Side-chain swaps in a minibinder against the putative acetyltransferase YhhY

The target was the putative acetyltransferase YhhY from Candidatus Lokiarchaeota.

Target sequence: MSKKIILKNGKEIYLRLIEKDDLEGIWSNFNEVVEEKIYLPVYTPVLNQWEKNSWYKDLIQINNFCIVAVDIKLSSPKKIVGQLTIEHTQWEAAKHVGILGIIVQKKYRNLGLGYFLIELGKEIAKERGKKKLILSTFDTNKQGIKLYKKCGFKIVGTYEKQYFINGNYVNEILMENRL

Starting binder: SRGYEISKQLKKQRRILKEMAENPNATLDEGKDLVLGMAKRMLNEEEYAEFEDLINRDARSFEDISEISEKFYTR

Computed backbone of the complex, before any changes:
Amino acid sequence: MSKKIILKNGKEIYLRLIEKDDLEGIWSNFNEVVEEKIYLPVYTPVLNQWEKNSWYKDLIQINNFCIVAVDIKLSSPKKIVGQLTIEHTQWEAAKHVGILGIIVQKKYRNLGLGYFLIELGKEIAKERGKKKLILSTFDTNKQGIKLYKKCGFKIVGTYEKQYFINGNYVNEILMENRL
Amino acid sequence: SRGYEISKQLKKQRRILKEMAENPNATLDEGKDLVLGMAKRMLNEEEYAEFEDLINRDARSFEDISEISEKFYTR
Repeated sequence: MSKKIILKNGKEIYLRLIEKDDLEGIWSNFNEVVEEKIYLPVYTPVLNQWEKNSWYKDLIQINNFCIVAVDIKLSSPKKIVGQLTIEHTQWEAAKHVGILGIIVQKKYRNLGLGYFLIELGKEIAKERGKKKLILSTFDTNKQGIKLYKKCGFKIVGTYEKQYFINGNYVNEILMENRL
Repeated sequence: SRGYEISKQLKKQRRILKEMAENPNATLDEGKDLVLGMAKRMLNEEEYAEFEDLINRDARSFEDISEISEKFYTR
């Protein structure tokens, strides 16, 4: 199932569930954002093919899912310009809670893509039995926080000075959305 | 906690190394690369350099890689 959207700059983007062949694109997108050293607590890219394949196997086996945003005018691995994951917590008692992760390529930010990814993710999460989504983000990610609030997330707490990134301590903002 | 996160990473790492050991196309260098990549995300520069030296010097099998990793993180 694929959903076409039009971004604010007129670009046509297709949203769909991940397929095995997207794996290189997913990690290329993730690694580019890691290299920005702004949004993620990870300092180095994920390059090992066995680790990447293991992530995909876990995704399929444990009722996690990943939505990809595809710009069909680009080729692999660059055509994956955004992604959203909803992952199961480790606890059976919390299987109704999904952990939201979202990554949007720099050139595609602030064009509405994140909103469409999250709203489709909420719809699929409901279908898959999730009752609540949670996420965390750096307090310095002002645009991300605005997006999450627009999508119905509320701030529920802060871990002060949780990470040391690019020479600075940053707070971790905790948010949730009851579906 | 850091102890819980280390345990979680070691379980994932152990699982992948076991899969590699059962796959005739997997190489020892891929196994070393896996644990060194994970270590770069978890260790400071001094700890990483020590771990890298141990892996490169002493690991001769996927089992060695797993054992060296677990001993290093639990010391």

All structures and binding effects described here were computed estimates that only experiments could confirm.

The first mutant put alanine in place of the binder's Ser7, arginine in place of Lys8, lysine in place of Arg15 and phenylalanine in place of Arg41. With these swaps applied, binding was predicted to strengthen. Arg41, in the second helix, had rested on the target's Val42 and formed a salt bridge with its Glu51. Phe41 lay against the target's Thr44 and Pro45, a loop surface that plausibly suits a flat, nonpolar ring, while the binder's Lys12 took over the salt bridge. Lys15 kept arginine's contacts, and neither Ala7 nor Arg8 made a lasting one. The binder's Tyr4 lost its hold on the target's Gln90, and Glu19 traded a salt bridge with the target's Lys57 for a hydrogen bond to Ser54. No single swap could claim the gain, and all four were carried forward.

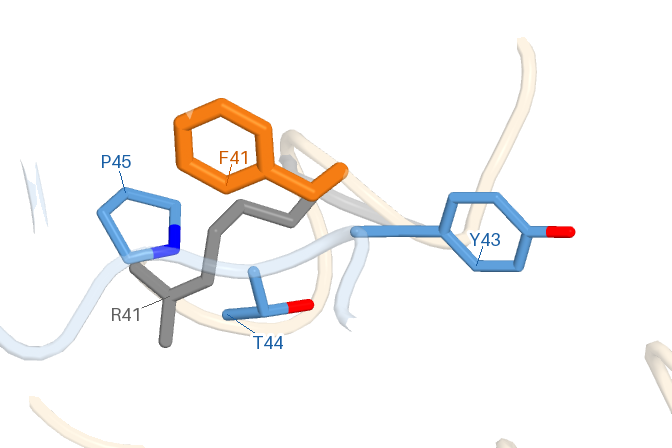
Phenylalanine in place of Arg41 near the target's Tyr43, Thr44 and Pro45, with the old binder overlaid on the new pose, the old side chain gray, the new one orange and target residues blue. In every panel, a dashed line is a polar contact in that particular model; the text counts only contacts that most of the models share.

With glutamine introduced in place of the binder's Lys15, predicted affinity fell sharply. Lys15, in the first helix, had formed a hydrogen bond with the target's Ser54 and a salt bridge with its Asp58. The mutant could not be placed reliably on the target. Glutamine can donate hydrogen bonds but has no charge, which suggested that the pairing with Asp58 mattered. Lysine stayed.

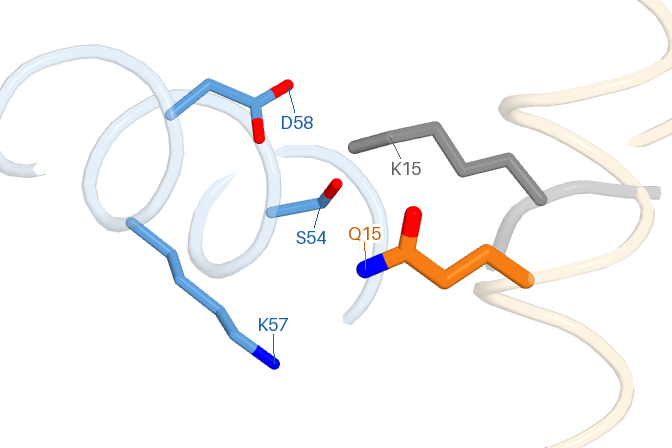
Glutamine in place of Lys15, with the target's Ser54, Lys57 and Asp58.

Given isoleucine in place of the binder's Ala26 and valine in place of Met38, modelled binding dropped steeply. Ala26, in the loop between the first two helices, had sat against the target's Trp50, whereas Met38 had only grazed its Glu51. No dependable bound arrangement emerged. A branched side chain may have been too bulky beside the tryptophan, although the valine could also have contributed. Neither swap was kept.

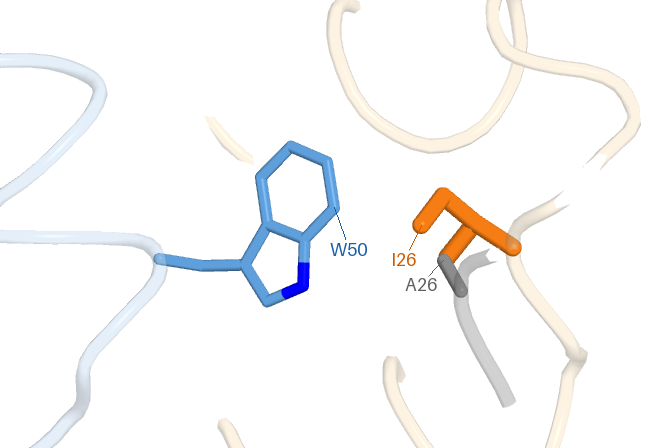
Isoleucine in place of Ala26, with the target's Trp50.

When histidine was put in place of the binder's Asp33, binding was expected to persist about unchanged. Both side chains merely brushed the target's Asn48 from the second helix, so charge and shape seemed to count for little at this edge of the interface. The best design so far kept its aspartate.

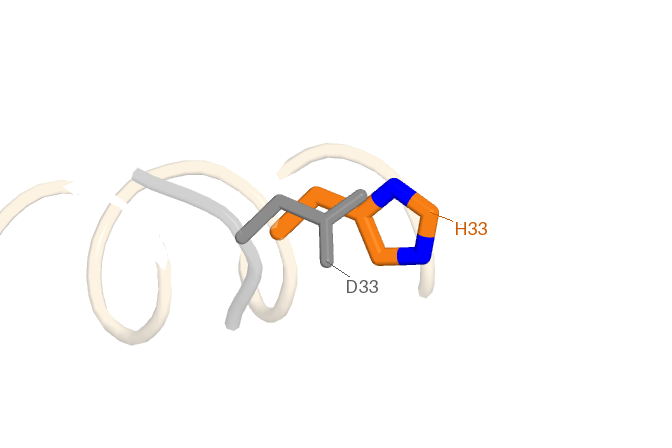
Histidine in place of Asp33, with no target residue near enough to draw.

With serine in place of the binder's Leu34, computed affinity fell a long way. Leu34 had packed against the target's Asn48 from the second helix, and the mutant had no convincing position on the target. Small, polar serine probably left that surface uncovered, and it also favors a helix less than leucine does. Leucine was retained.

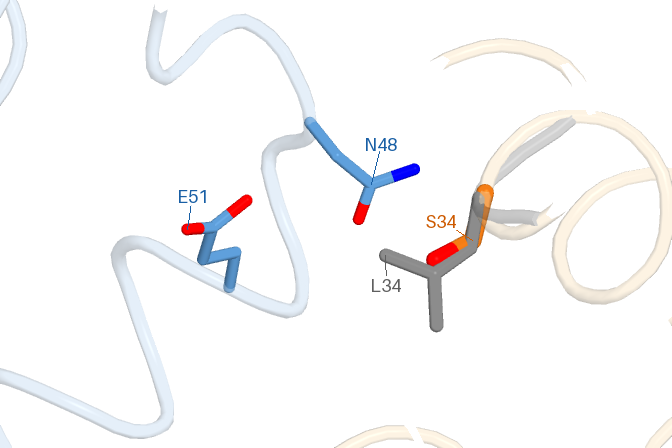
Serine in place of Leu34, overlaid on the earlier pose, with the target's Asn48 and Glu51.

Another mutant carried leucine in place of the binder's Glu5, isoleucine in place of Lys12, arginine in place of Phe41 and phenylalanine in place of Met42. Its predicted binding dropped. Ile12 lost the packing and salt bridge that lysine had made with the target's Glu51. Arg41 paired with Glu51 instead, but gave up the ring's contact with the target's Thr44 and Pro45. Positions 5 and 42 had no stable contact before or after. The binder's Lys15 and Glu19 both let go of the target's Ser54, though Glu19 regained its salt bridge to Lys57. The new charge pairs apparently did not repay these losses, and the set was discarded without any one swap being singled out.

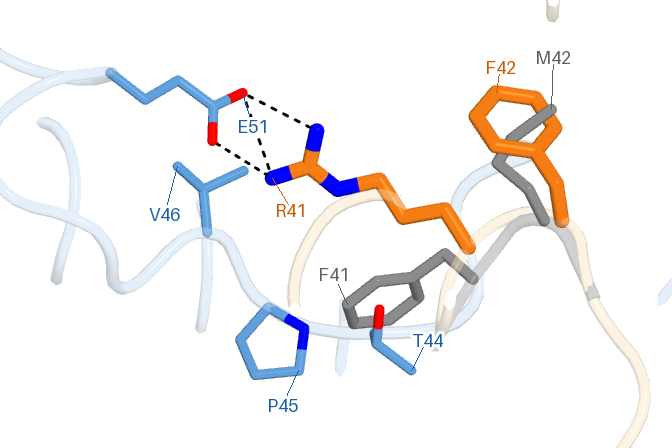
Arginine in place of Phe41 and phenylalanine in place of Met42, with the old binder overlaid on the new pose and the target's Thr44, Pro45, Val46 and Glu51.

When leucine stood in place of the binder's Glu19, binding was predicted to weaken greatly. Glu19, in the first helix, had hydrogen-bonded to the target's Ser54 while lying close to the like charge of Asp58. Leucine removed that potential repulsion, yet no trustworthy complex resulted. This polar patch seemed to need a hydrogen-bonding partner more than relief from the charge, and glutamate stayed.

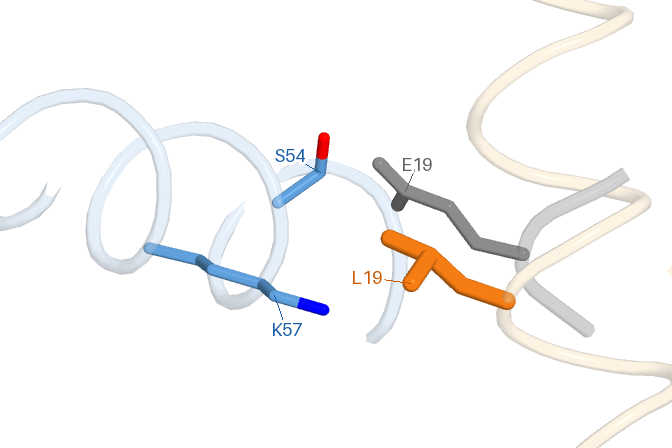
Leucine in place of Glu19, with the target's Ser54 and Lys57.

With asparagine in place of the binder's Glu5, methionine in place of Arg8, alanine in place of Ile16 and serine in place of Glu30, modelled affinity fell heavily. Glu5 and Arg8 had held no steady contact. Ile16, however, had packed on the target's Trp50, Glu51 and Ser54, and Glu30 had both lain against Trp50 and hydrogen-bonded to it. The mutant's placement was uncertain. Shortening both side chains likely stripped cover from the tryptophan, though their separate effects were unknown. None of the swaps was adopted.

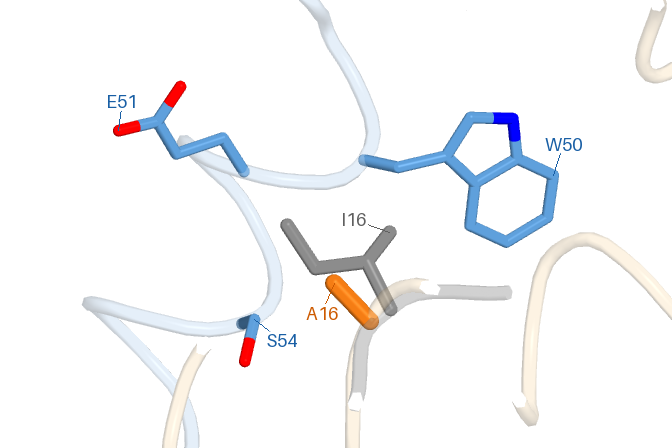
Alanine in place of Ile16, with the target's Trp50, Glu51 and Ser54.

Given tryptophan in place of the binder's Ala7 and arginine in place of Lys15, expected binding dropped markedly. Ala7 had not engaged the target, Lys15 had held its Ser54 and Asp58, and the mutant found no reliable fit. Arginine had made those same contacts in the starting binder, so suspicion fell on the bulky tryptophan, perhaps through disturbance of the binder's own fold. That remained an inference, and both swaps were set aside.

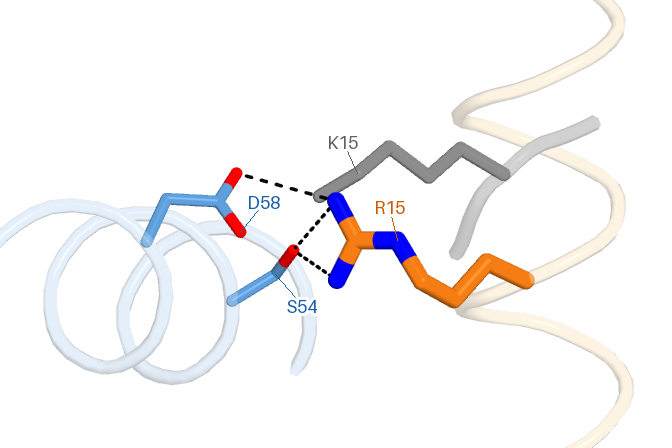
Arginine in place of Lys15, with the target's Ser54 and Asp58.

When alanine was put in place of the binder's Gly3 and leucine in place of Met42, binding was predicted to strengthen. Neither position touched the target consistently before or after, so contacts did not explain the result. Alanine favors a helix more than glycine and may have steadied the start of the first helix. The pair entered the best design so far.

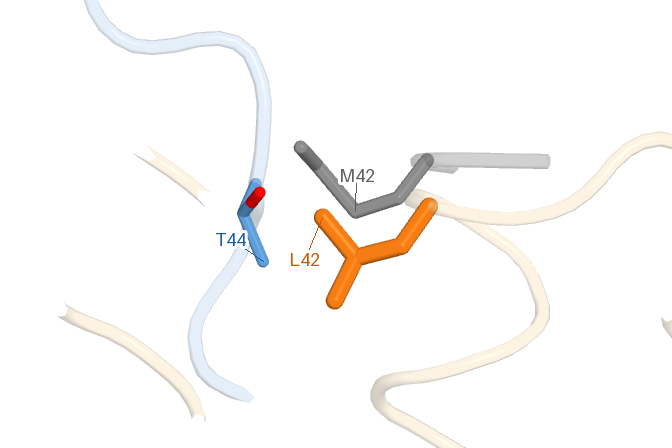
Leucine in place of Met42, with the target's Thr44.

With isoleucine introduced in place of the binder's Met38, computed affinity rose. Methionine had only skimmed the target's Glu51, while isoleucine packed against its Thr44. A more rigid nonpolar side chain may have fitted better between the second helix and the target's loop. This swap was made alone, so the gain was its own, and it was carried forward.

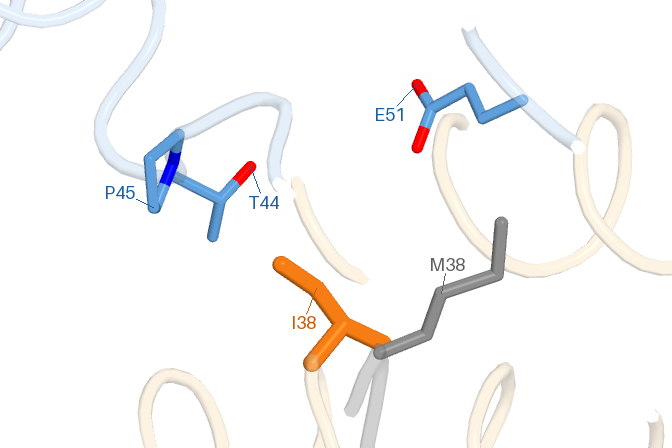
Isoleucine in place of Met38, with the target's Thr44, Pro45 and Glu51.

Given methionine in place of the binder's Gln13 and tyrosine in place of its Phe51, predicted binding rose. These sites, in the first and third helices, made no lasting target contact in either form, but the interface shifted. The binder's Leu34 added packing on the target's Glu51. Phe41 gained packing on the target's Thr44 as Ile38 lost it, and Gln9 went from hydrogen bonding with that threonine to resting on it. Glu30 lost its hydrogen bond to the target's Trp50. The swaps may have acted indirectly, by adjusting how the helices sat together, and both joined the best design so far.

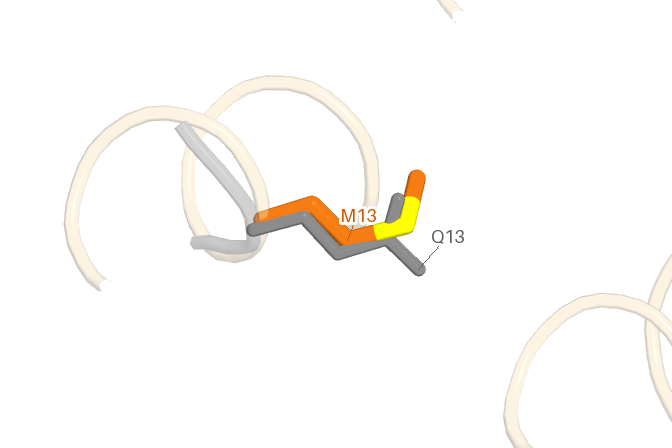
Methionine in place of Gln13, with no target residue near enough to draw.

When methionine was put in place of the binder's Glu30, binding was expected to remain much the same. Both residues lay against the target's Trp50, which suggested that a long side chain covering the ring mattered more than its charge. Glutamate was kept.

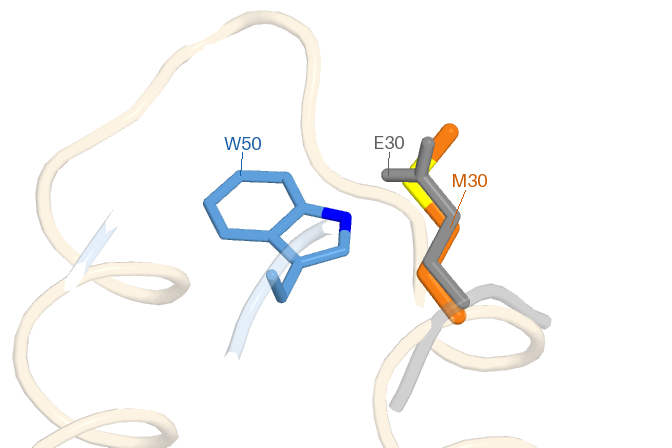
Methionine in place of Glu30, with the target's Trp50.

With tyrosine in place of the binder's Met20 and arginine in place of Ala26, modelled affinity fell sharply. Both original residues had packed on the target's Trp50, and the mutant could not be positioned with any certainty. A stiff ring and a long charged chain may have crowded the space around the tryptophan. As with the earlier enlargement of Ala26, a second swap obscured the cause. Neither was retained.

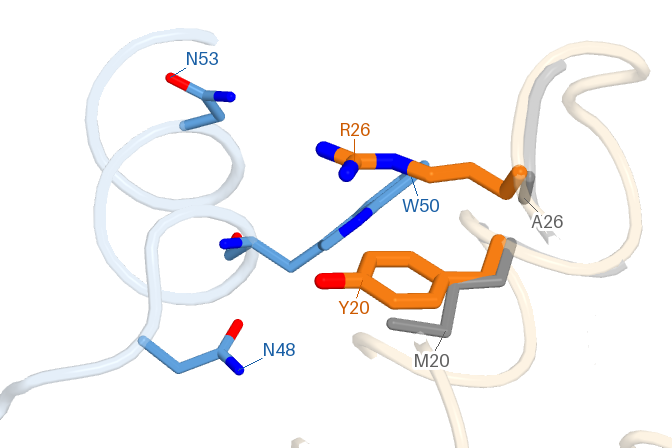
Tyrosine in place of Met20 and arginine in place of Ala26, overlaid on the earlier pose, with the target's Asn48, Trp50 and Asn53.

Given glycine in place of the binder's Arg2, predicted binding stayed about level. Arginine had made no regular contact and glycine came only faintly against the target's Tyr43, so this side chain near the binder's tip seemed dispensable. With nothing gained, Arg2 remained.

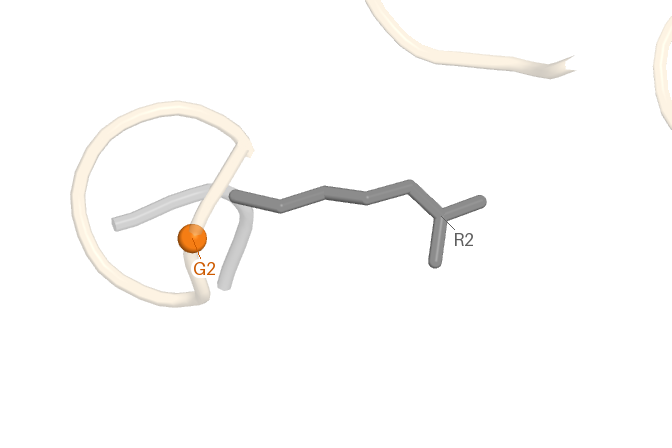
Glycine in place of Arg2, with no target residue near enough to draw.

When methionine in place of the binder's Glu30 was combined with asparagine in place of its Asp58, binding was expected to persist essentially unchanged. Met30 again covered the target's Trp50, and position 58, in the third helix, stayed out of the interface. The binder's Arg8 lost its packing on the target's Val42 at no evident cost. The best design so far stood.

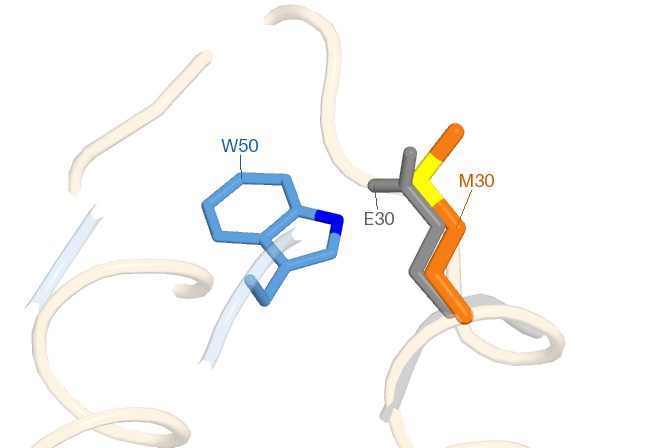
Methionine in place of Glu30 in the double mutant, with the target's Trp50.

With methionine in place of both Leu34 and Ile38 of the binder, computed affinity fell. Leu34 had packed on the target's Asn48 and Glu51, but Met34 held only Asn48. Met38 settled on Glu51, which Ile38 had just grazed, and the binder's Glu5 lost its packing on the target's Tyr43. Flexible methionines may have fitted less snugly than the branched residues, in keeping with the earlier preference for isoleucine at 38. The pair was dropped.

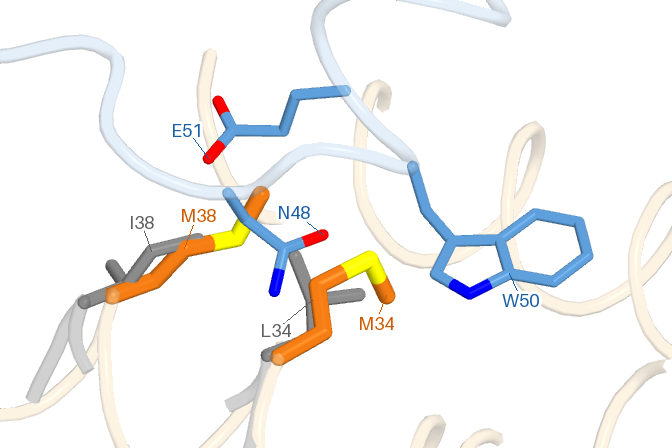
Methionine in place of Leu34 and Ile38, with the target's Asn48, Trp50 and Glu51.

Given phenylalanine in place of the binder's Ser1, asparagine in place of Lys15, threonine in place of Leu34 and tryptophan in place of Phe41, predicted binding dropped steeply. Ser1 had lightly touched the target's Tyr43 and Phe164, and Phe41 had lain on its Thr44, Pro45 and Leu47. No credible bound structure was obtained. Removing the charge at 15 and shrinking Leu34 each echoed a damaging single swap, so little could be concluded about the two new rings. None of the four was kept.

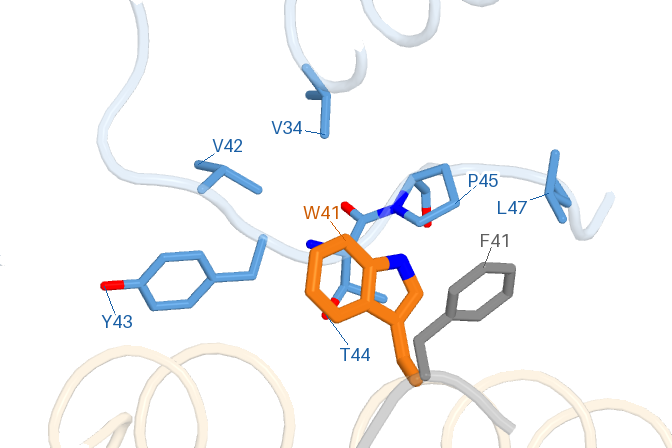
Tryptophan in place of Phe41, overlaid on the earlier pose, with the target's Val34, Val42, Tyr43, Thr44, Pro45 and Leu47.

The best design overall was the mutant that added Met13 and Tyr51, having inherited Ala3, Ala7, Arg8, Lys15, Ile38, Phe41 and Leu42. It was predicted to bind far better than the starting binder, with a confidently modelled interface.

Final binder: SRAYEIARQLKKMRKILKEMAENPNATLDEGKDLVLGIAKFLLNEEEYAEYEDLINRDARSFEDISEISEKFYTR

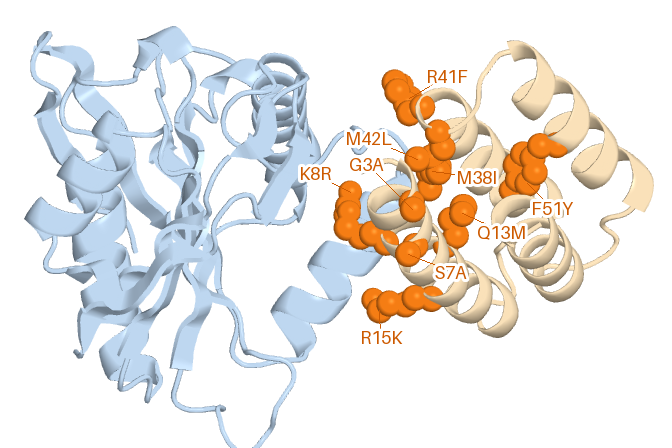
The whole final complex, with the target pale blue, the binder pale orange and side chains that differ from the start as orange spheres.

The predictions favored a close-fitting surround for the target's Trp50, supplied by the binder's Ile16, Met20, Asn23, a small Ala26 and a long side chain at 30, either glutamate or methionine. Along the same target helix they favored polar partners: Lys12 for Glu51, a positive charge at 15 for Asp58 and Ser54, and the hydrogen-bonding Glu19 for Ser54. On the binder's second helix they favored nonpolar residues, with Leu34 against the target's Asn48 and Glu51, isoleucine over methionine at 38, and Phe41 on the target's Thr44, Pro45 and Leu47. The binder's Glu5, Arg8 and Gln9 completed the contact with the target's loop from Val42 to Thr44, while binder positions 2, 33 and 58 tolerated the changes tried.

The clearest things to avoid in the binder were a neutral residue at 15, a nonpolar one at 19 and a small polar one at 34. On the weaker evidence of combined swaps, the predictions also disfavored added bulk at 7, 20 or 26, shorter side chains at 16 and 30, and giving up Lys12 and Phe41.